Fitting a Helical Minibinder to a DUF4240 Protein

An exposed strand poses an awkward chemical problem: its greasy side chains lie beside polar backbone groups and charged residues, so a partner must cover the former without stranding the latter away from water. The target here, a DUF4240 domain-containing protein from Bacillota, offers such a surface, with aromatic and aliphatic residues on strands bordered by loops and a helix. The binder is a helical miniprotein of 69 residues. All structures and effects described here come from a structure prediction model, and no binding was measured.

Target sequence: MGAFSIDAENFEWINGSKDDQEDLCLHGKAIAYIGNVKLEYNATVSATALYLLKTLTENHIINTDNQMLPCCGFFYIPNEELNNVVISGCPNGIDWSVIHDGDKVILELEDGTKESVAIEDYRKVVYNFADKVEAFYNSCSPKVLPKEDFDRNGYLAFWNEWHRRRQENSVRLT

Starting binder sequence: QRRHRTPEHQKSFAESLAYKEVVRELRKLGGRFTREEAIRRAAEVYAELGLDDPDAARAQAEKVIEWLR

Predicted structure:
Amino acid sequence: MGAFSIDAENFEWINGSKDDQEDLCLHGKAIAYIGNVKLEYNATVSATALYLLKTLTENHIINTDNQMLPCCGFFYIPNEELNNVVISGCPNGIDWSVIHDGDKVILELEDGTKESVAIEDYRKVVYNFADKVEAFYNSCSPKVLPKEDFDRNGYLAFWNEWHRRRQENSVRLT
Amino acid sequence: QRRHRTPEHQKSFAESLAYKEVVRELRKLGGRFTREEAIRRAAEVYAELGLDDPDAARAQAEKVIEWLR
Repeated sequence: MGAFSIDAENFEWINGSKDDQEDLCLHGKAIAYIGNVKLEYNATVSATALYLLKTLTENHIINTDNQMLPCCGFFYIPNEELNNVVISGCPNGIDWSVIHDGDKVILELEDGTKESVAIEDYRKVVYNFADKVEAFYNSCSPKVLPKEDFDRNGYLAFWNEWHRRRQENSVRLT
Repeated sequence: QRRHRTPEHQKSFAESLAYKEVVRELRKLGGRFTREEAIRRAAEVYAELGLDDPDAARAQAEKVIEWLR
């Protein structure tokens, strides 16, 4: 299966329910393999999916910003154009670096272990994970959008960024 | 988030709320602010939330400036 895999199970909303129209952040048990190293965490997997989508085109350096498997996400904070979001949460979680190197990404663990993954294989893994998370949202009742404009816009920006990044290399040549 | 009621998570929640409020405040200025004004506004947000930590407020303002530009 290649040098990188990630999956999640036991999806739940913050109150432990399988459906919650007011909770915008999905939790689950994330399980990642980087080479032979297994990383597990009860994470905000909606944030993990967005962070992985970002790494399809951007570098991520361990412990400099978000955790790849974050403990929590409290707020969605939109940019002005509503096409990017910051997910603000606690600093806890499990992290690793993702560094682009030509047609590959290098995944580097805290202990310095590195795994090289072809970008095409990495993208498939990321897409599969993001699609699984999105499918769970779609299987639930429609969310009640936040009433406050800033908070509602944060959730909208989250999906705008997600879908934009999910579609970035789907451009057809004409 | 109710299941994260430890003192560490309560502090993280307050700091996350502060970040959100600083973004909201600086955006009201329409992008017309100096770095010093952003730091002052962040300190005001921290004070309103009971977070008496000027170094953290300054660090928060720097993050927000980077994000907004």

At the outset, the binder's first helix lies across the target's Phe74, Phe75, Ile77 and Phe150. Its N-terminal loop reaches the target's Glu12 and Ile14, while Trp67, on its third helix, rests near the target's Val85 and Val86. Each step alters the baseline, meaning the best design so far, and is judged against it.

The first step is K20F, in the binder's first helix, and the modelled interaction gets weaker. Lys20 packs against the target's Phe75, Ile77 and Phe150 and forms a salt bridge with Asp151. Phenylalanine touches the same residues but cannot pair with the carboxylate, and the binder's Ser16 also loses its hydrogen bond to the target's Ser88. Lysine probably suits this spot because it offers both a greasy stem and a charged tip.

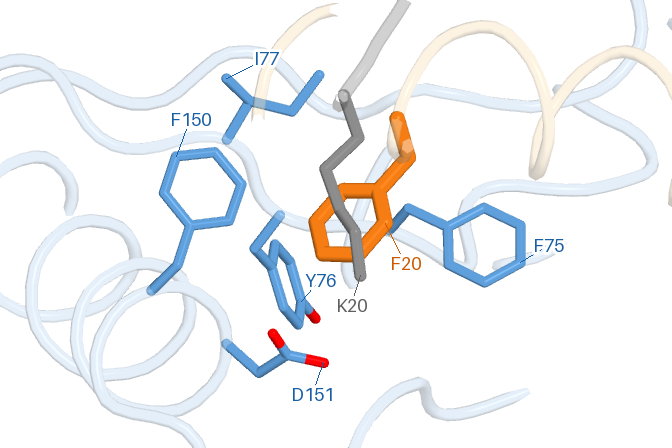
K20F beside the target's Phe75, Ile77, Phe150 and Asp151, with the old side chain in gray, the new one in orange and target residues in blue. Here and below, any dashes link polar atoms that lie close in one sampled model; the description keeps to bonds found in a majority of the models.

Step two pairs Q1D, at the N-terminus, with Y46W, in the second helix, and is predicted to be beneficial. Gln1 lies against the target's Ile14, whereas Asp1 has no steady contact in this model. Neither tyrosine nor tryptophan at position 46 engages the target consistently. The contacts do not explain the gain, and neither change can be credited alone. Both enter the baseline.

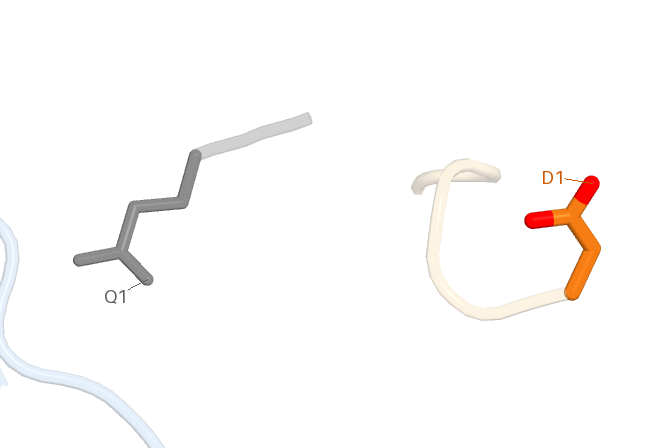
Q1D, with the old binder laid onto the new pose and no target residue near enough to draw.

With Y19Q, in the first helix, the design is expected to be a stronger binder. Tyr19 packs on the target's Ile77 and Val86; glutamine keeps Ile77, gives up Val86 and hydrogen bonds to Ser88. The binder's Ser16 now bonds to Ser88 through backbone, and Trp67 moves toward the target's Ile77 and away from Asn84 and Val85. A flexible amide may match this partly polar stretch of strand better than a bulky ring. Gln19 is carried forward.

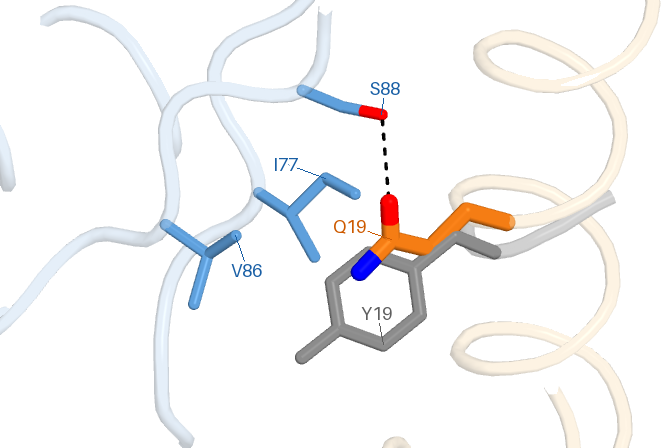
Y19Q with the target's Ile77, Val86 and Ser88.

Next comes S12A, earlier in the same helix, which is predicted to be neutral. Either side chain sits against the target's Cys90, and the binder's Ser16 regains its earlier hydrogen bond to Ser88. The hydroxyl at position 12 appears to add little to this small packing contact. The baseline keeps serine.

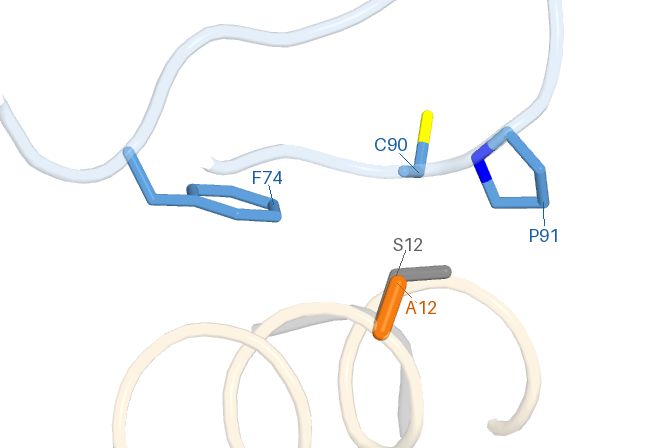
S12A with the target's Phe74, Cys90 and Pro91.

The fifth step, V23I in the first helix, is computed to be unfavorable. Val23 touches both Ile77 and Phe150 of the target, but isoleucine retains only Ile77, and the binder's Gln19 and Trp67 lose their own contacts with that residue. The extra carbon seems to disturb a close fit shared by several side chains, so valine stays.

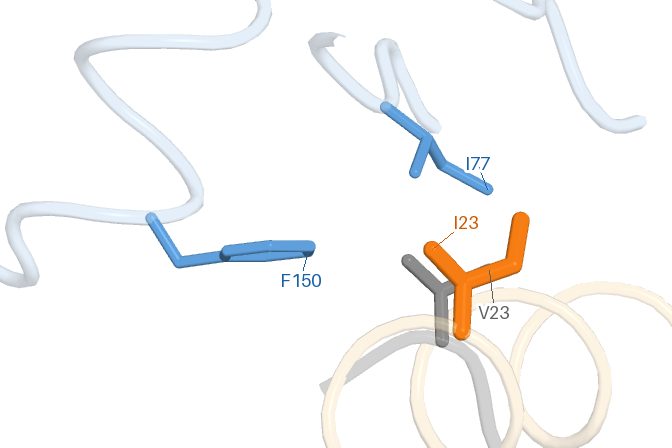
V23I with the target's Ile77 and Phe150.

When the same position takes V23T, the modelled interaction gets stronger. Threonine is about the size of valine and preserves the packing on the target's Ile77 and Phe150. The visible difference is at the binder's Trp67, which leaves Ile77, returns to Asn84 and Val85, and hydrogen bonds to the backbone of Pro78. A compact branched residue with a hydroxyl may let the indole settle better, although threonine makes no hydrogen bond of its own to the target. Thr23 joins the baseline.

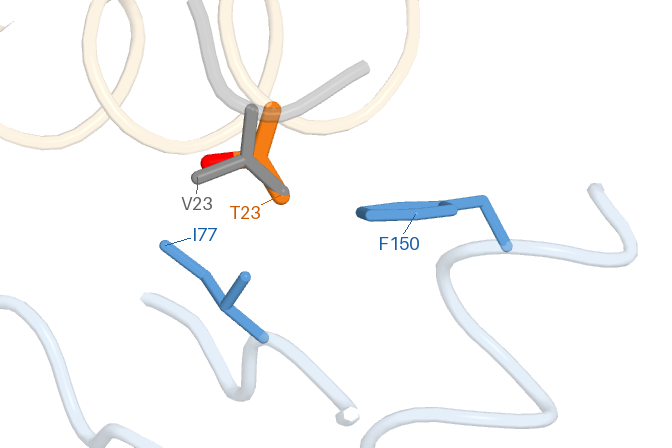
V23T with the target's Ile77 and Phe150.

Step seven, K20Y, is predicted to be strongly deleterious. Tyrosine covers the target's Phe75, Ile77 and Phe150, as lysine does, and even hydrogen bonds to Asp151. Yet the salt bridge is gone. Taken with the phenylalanine result, this suggests that a rigid, neutral ring is a poor substitute for a flexible cation, even when it carries a hydrogen bond donor. Lys20 remains.

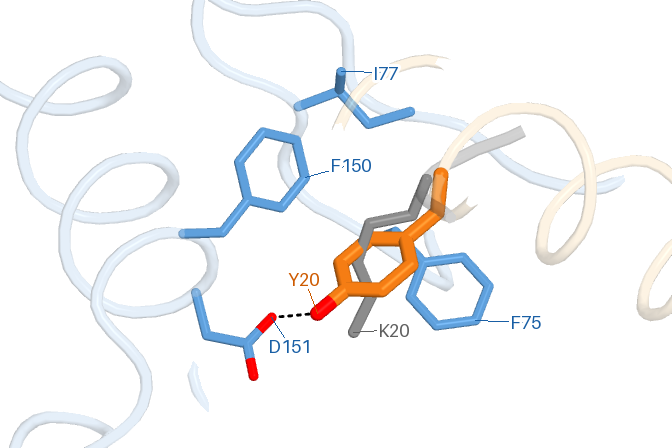
K20Y with the target's Phe75, Ile77, Phe150 and Asp151.

Combining D1Y at the N-terminus with W67S in the third helix gives a design expected to be a weaker binder. In the current baseline Asp1 rests on the target's Ile14, while tyrosine only grazes Ile14 and Asn15. Trp67 spans the target's Pro78, Asn79, Asn84, Val85 and Val86, and serine keeps neither that packing nor the backbone hydrogen bond. Loss of the indole is the likelier cause, but this step cannot separate the two changes. Neither is kept.

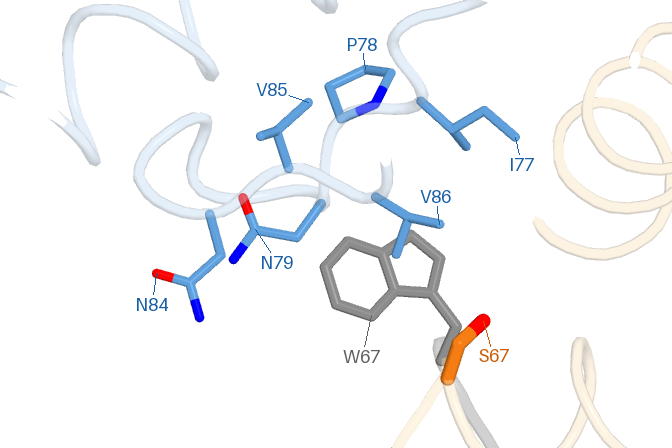
W67S with the target's Ile77, Pro78, Asn79, Asn84, Val85 and Val86.

The ninth step joins R5L, in the N-terminal loop, to T23A, in the first helix, and the pair is computed to be unfavorable. Position 5 has no lasting target contact in either form. Alanine still touches the target's Ile77 and Phe150, but the binder's Gln19 loses Ile77, and Trp67 shifts onto Ile77 and loses its hydrogen bond to Pro78. This fits the idea that Thr23 helps position its neighbors, though R5L may also contribute. The baseline stands.

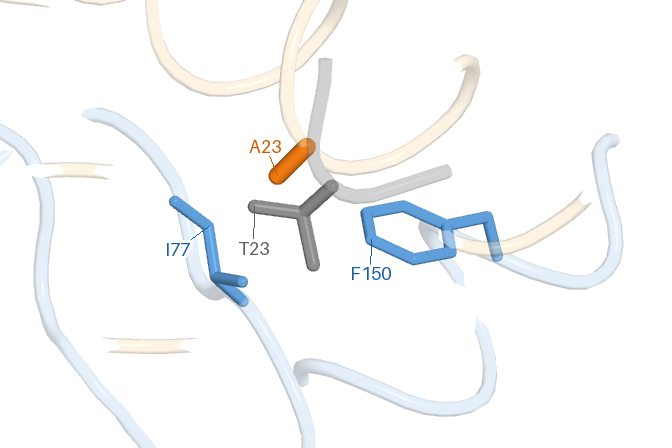
T23A with the target's Ile77 and Phe150.

R3H, also in the N-terminal loop, leaves the modelled interaction about the same. Arg3 forms a salt bridge with the target's Glu12 and packs on Ile14. Histidine gives up the bridge, keeps Ile14 and adds Phe74. The new ring contact may offset the lost charge pair, or this peripheral bridge may simply be worth little. Arginine is retained.

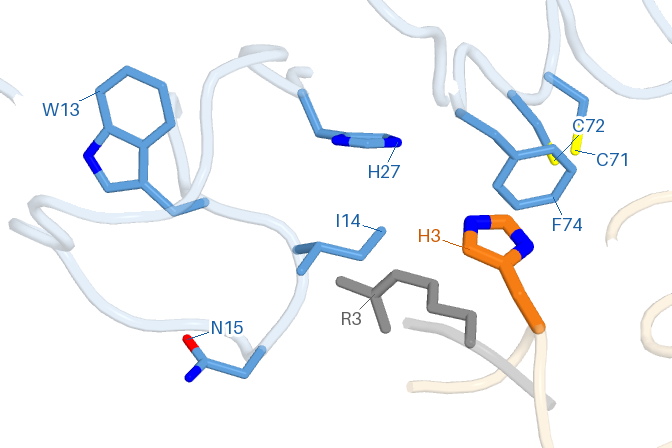
R3H with the target's Trp13, Ile14, Asn15, His27 and Phe74 among the residues drawn.

In step eleven, D1W at the N-terminus accompanies S16F in the first helix, and the modelled interaction gets much weaker. Trp1 merely brushes the target's Glu12 and Ile14, in place of aspartate's packing on Ile14. Ser16 nestles against the target's Phe74, Phe75 and Ser88 and hydrogen bonds to the backbone of Gly89. Phenylalanine extends the packing to Gly89, Cys90 and Pro91 but loses that bond, and the binder's Trp67 loses its bond to Pro78. Crowding at position 16 is plausible, though the pairing leaves the cause open. Both changes are dropped.

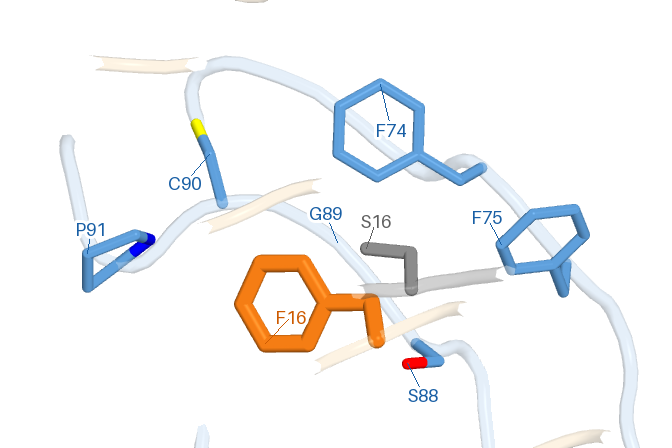
S16F with the target's Phe74, Phe75, Ser88, Gly89, Cys90 and Pro91.

K20N and R24L, a turn apart on the first helix, are together computed to be highly unfavorable. In the baseline, both Lys20 and Arg24 pack on the target's Phe150 and form salt bridges with Asp151. The variant cannot be placed on the target with confidence, so its contacts cannot be read. Removing both positive charges near Asp151 is a reasonable explanation, as is shortening the stem at position 20. The baseline is unchanged.

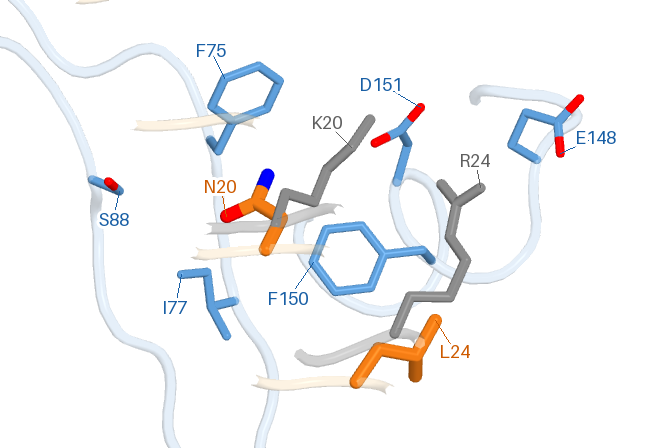
K20N and R24L with the target's Phe75, Ile77, Glu148, Phe150 and Asp151.

Step thirteen makes F13Y and R24E, both in the first helix, and is predicted to be neutral. Tyrosine packs on the target's Phe74 and Phe75 just as phenylalanine does. Glutamate keeps the contact with Phe150 but forfeits arginine's salt bridge to Asp151. Unless the changes offset each other, even a reversed charge is tolerated at position 24 while Lys20 is present. Neither change is adopted.

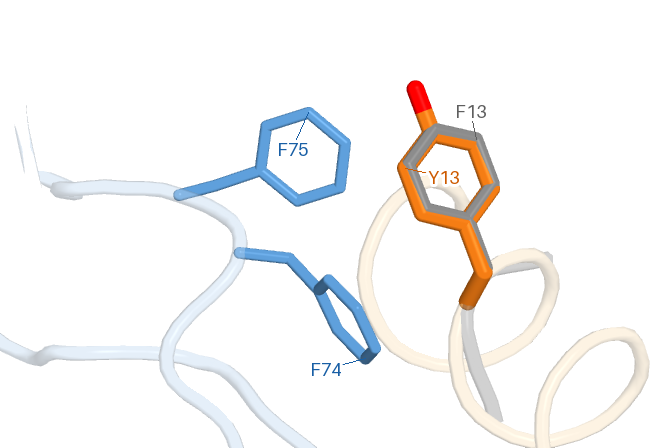
F13Y with the target's Phe74 and Phe75.

Made alone, W67S is predicted to be deleterious. Serine again has no stable contact with the target, so the packing on Pro78, Asn79, Asn84, Val85 and Val86 disappears along with the hydrogen bond to Pro78. This change is thus enough to do harm without D1Y. Tryptophan, which stays, probably suits the patch because it combines a broad face with an NH for a backbone carbonyl.

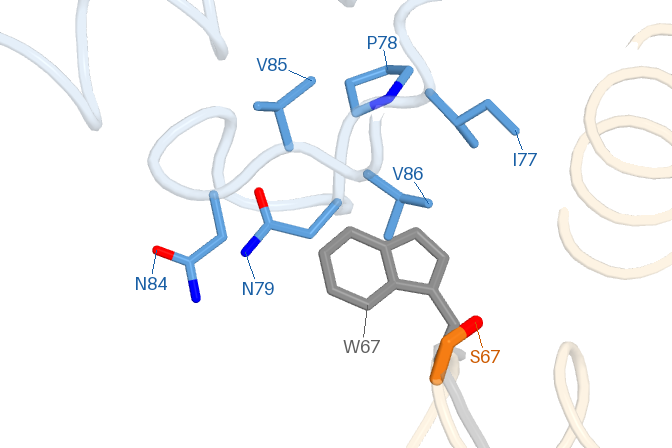
W67S with the target's Pro78, Asn79, Asn84, Val85 and Val86, along with Ile77.

With S16F as the only change, the design is expected to be a much weaker binder. The ring again spreads onto the target's Gly89, Cys90 and Pro91, and a backbone hydrogen bond to Ser88 appears, but the bond to Gly89 is lost. The binder's Ser12 leaves Cys90, and Trp67 loses its bond to Pro78. Touching more of the target does not ensure a better fit: the ring probably wedges into a space suited to a small residue. Ser16 is kept.

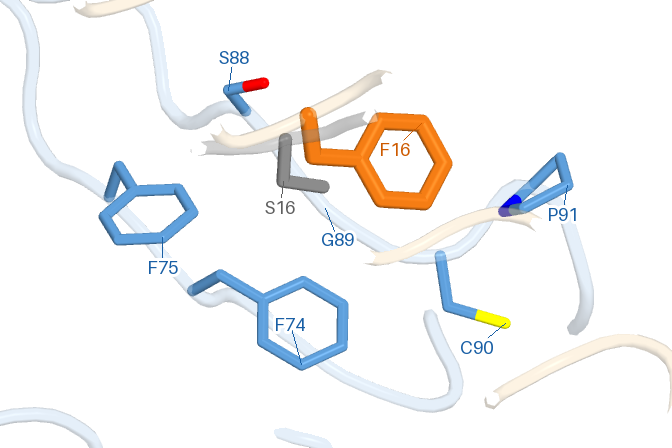
S16F with the target's Phe74, Phe75 and the stretch from Ser88 to Pro91.

The pair L17M and R24M, in the first helix, has no appreciable effect on the modelled interaction. Met17 takes over leucine's contact with the target's Phe75, and Met24 packs on Phe150 without the salt bridge to Asp151. Arginine, glutamate and methionine all offer a stem to Phe150, which may matter more at position 24 than charge does. The baseline stays as it is.

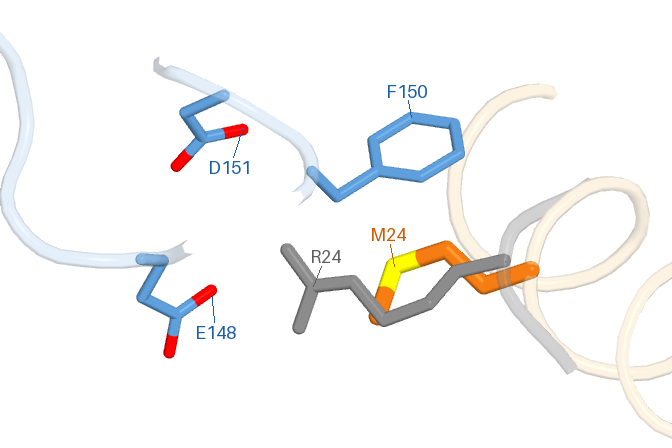
R24M with the target's Glu148, Phe150 and Asp151.

Step seventeen combines K20F with R27Y, near the far end of the first helix, and is predicted to be strongly deleterious. Phe20 keeps the hydrophobic contacts but again lacks the salt bridge to the target's Asp151. Arg27 hydrogen bonds to the backbone of the target's Pro78 and lies along Asn79 and Glu80; tyrosine abandons these for Phe150, and the pose shifts. Losing both polar anchors may let the helix slide. R27Y has no separate test, however, and K20F alone was judged against an earlier baseline, so their shares are uncertain. Neither is kept.

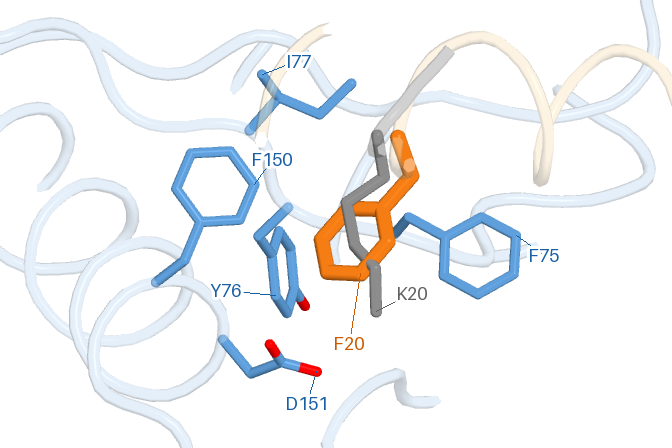
K20F with the target's Phe75, Tyr76, Ile77, Phe150 and Asp151.

The best design overall is the baseline from step six, carrying Q1D, Y19Q, V23T and Y46W. It is expected to be a much stronger binder than the starting design, and its interface is modelled with confidence.

Final binder sequence: DRRHRTPEHQKSFAESLAQKEVTRELRKLGGRFTREEAIRRAAEVWAELGLDDPDAARAQAEKVIEWLR

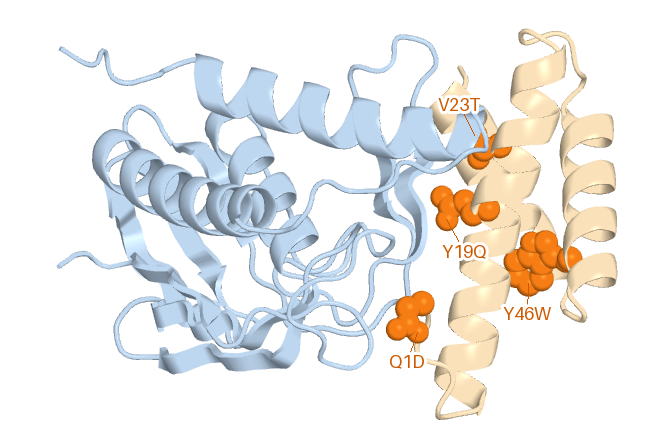
The final complex, with the target in pale blue, the binder in pale orange and side chains that differ from the start as orange spheres.

For this target, the predictions favor a helix that covers Phe74, Phe75, Ile77 and Phe150 while satisfying the polar groups around them. The clearest preferences on the binder are a small residue such as serine at 16, close to the target's Ser88 and Gly89; lysine at 20, crossing the hydrophobic patch to Asp151; and tryptophan at 67, against the region from Pro78 to Val86. Glutamine is favored over tyrosine at 19, and threonine over valine at 23. Arginine at 27 is worth preserving for its bond to the target's backbone, on less direct evidence.

Binder positions 3, 12, 13, 17 and 24 appear to accept the alternatives tried, and the benefit of Asp1 with Trp46 remains unexplained. The predictions argue against aromatic rings at 16 or 20, the larger isoleucine at 23, shrinking Trp67 to serine, and removing both positive charges that face the target's Asp151.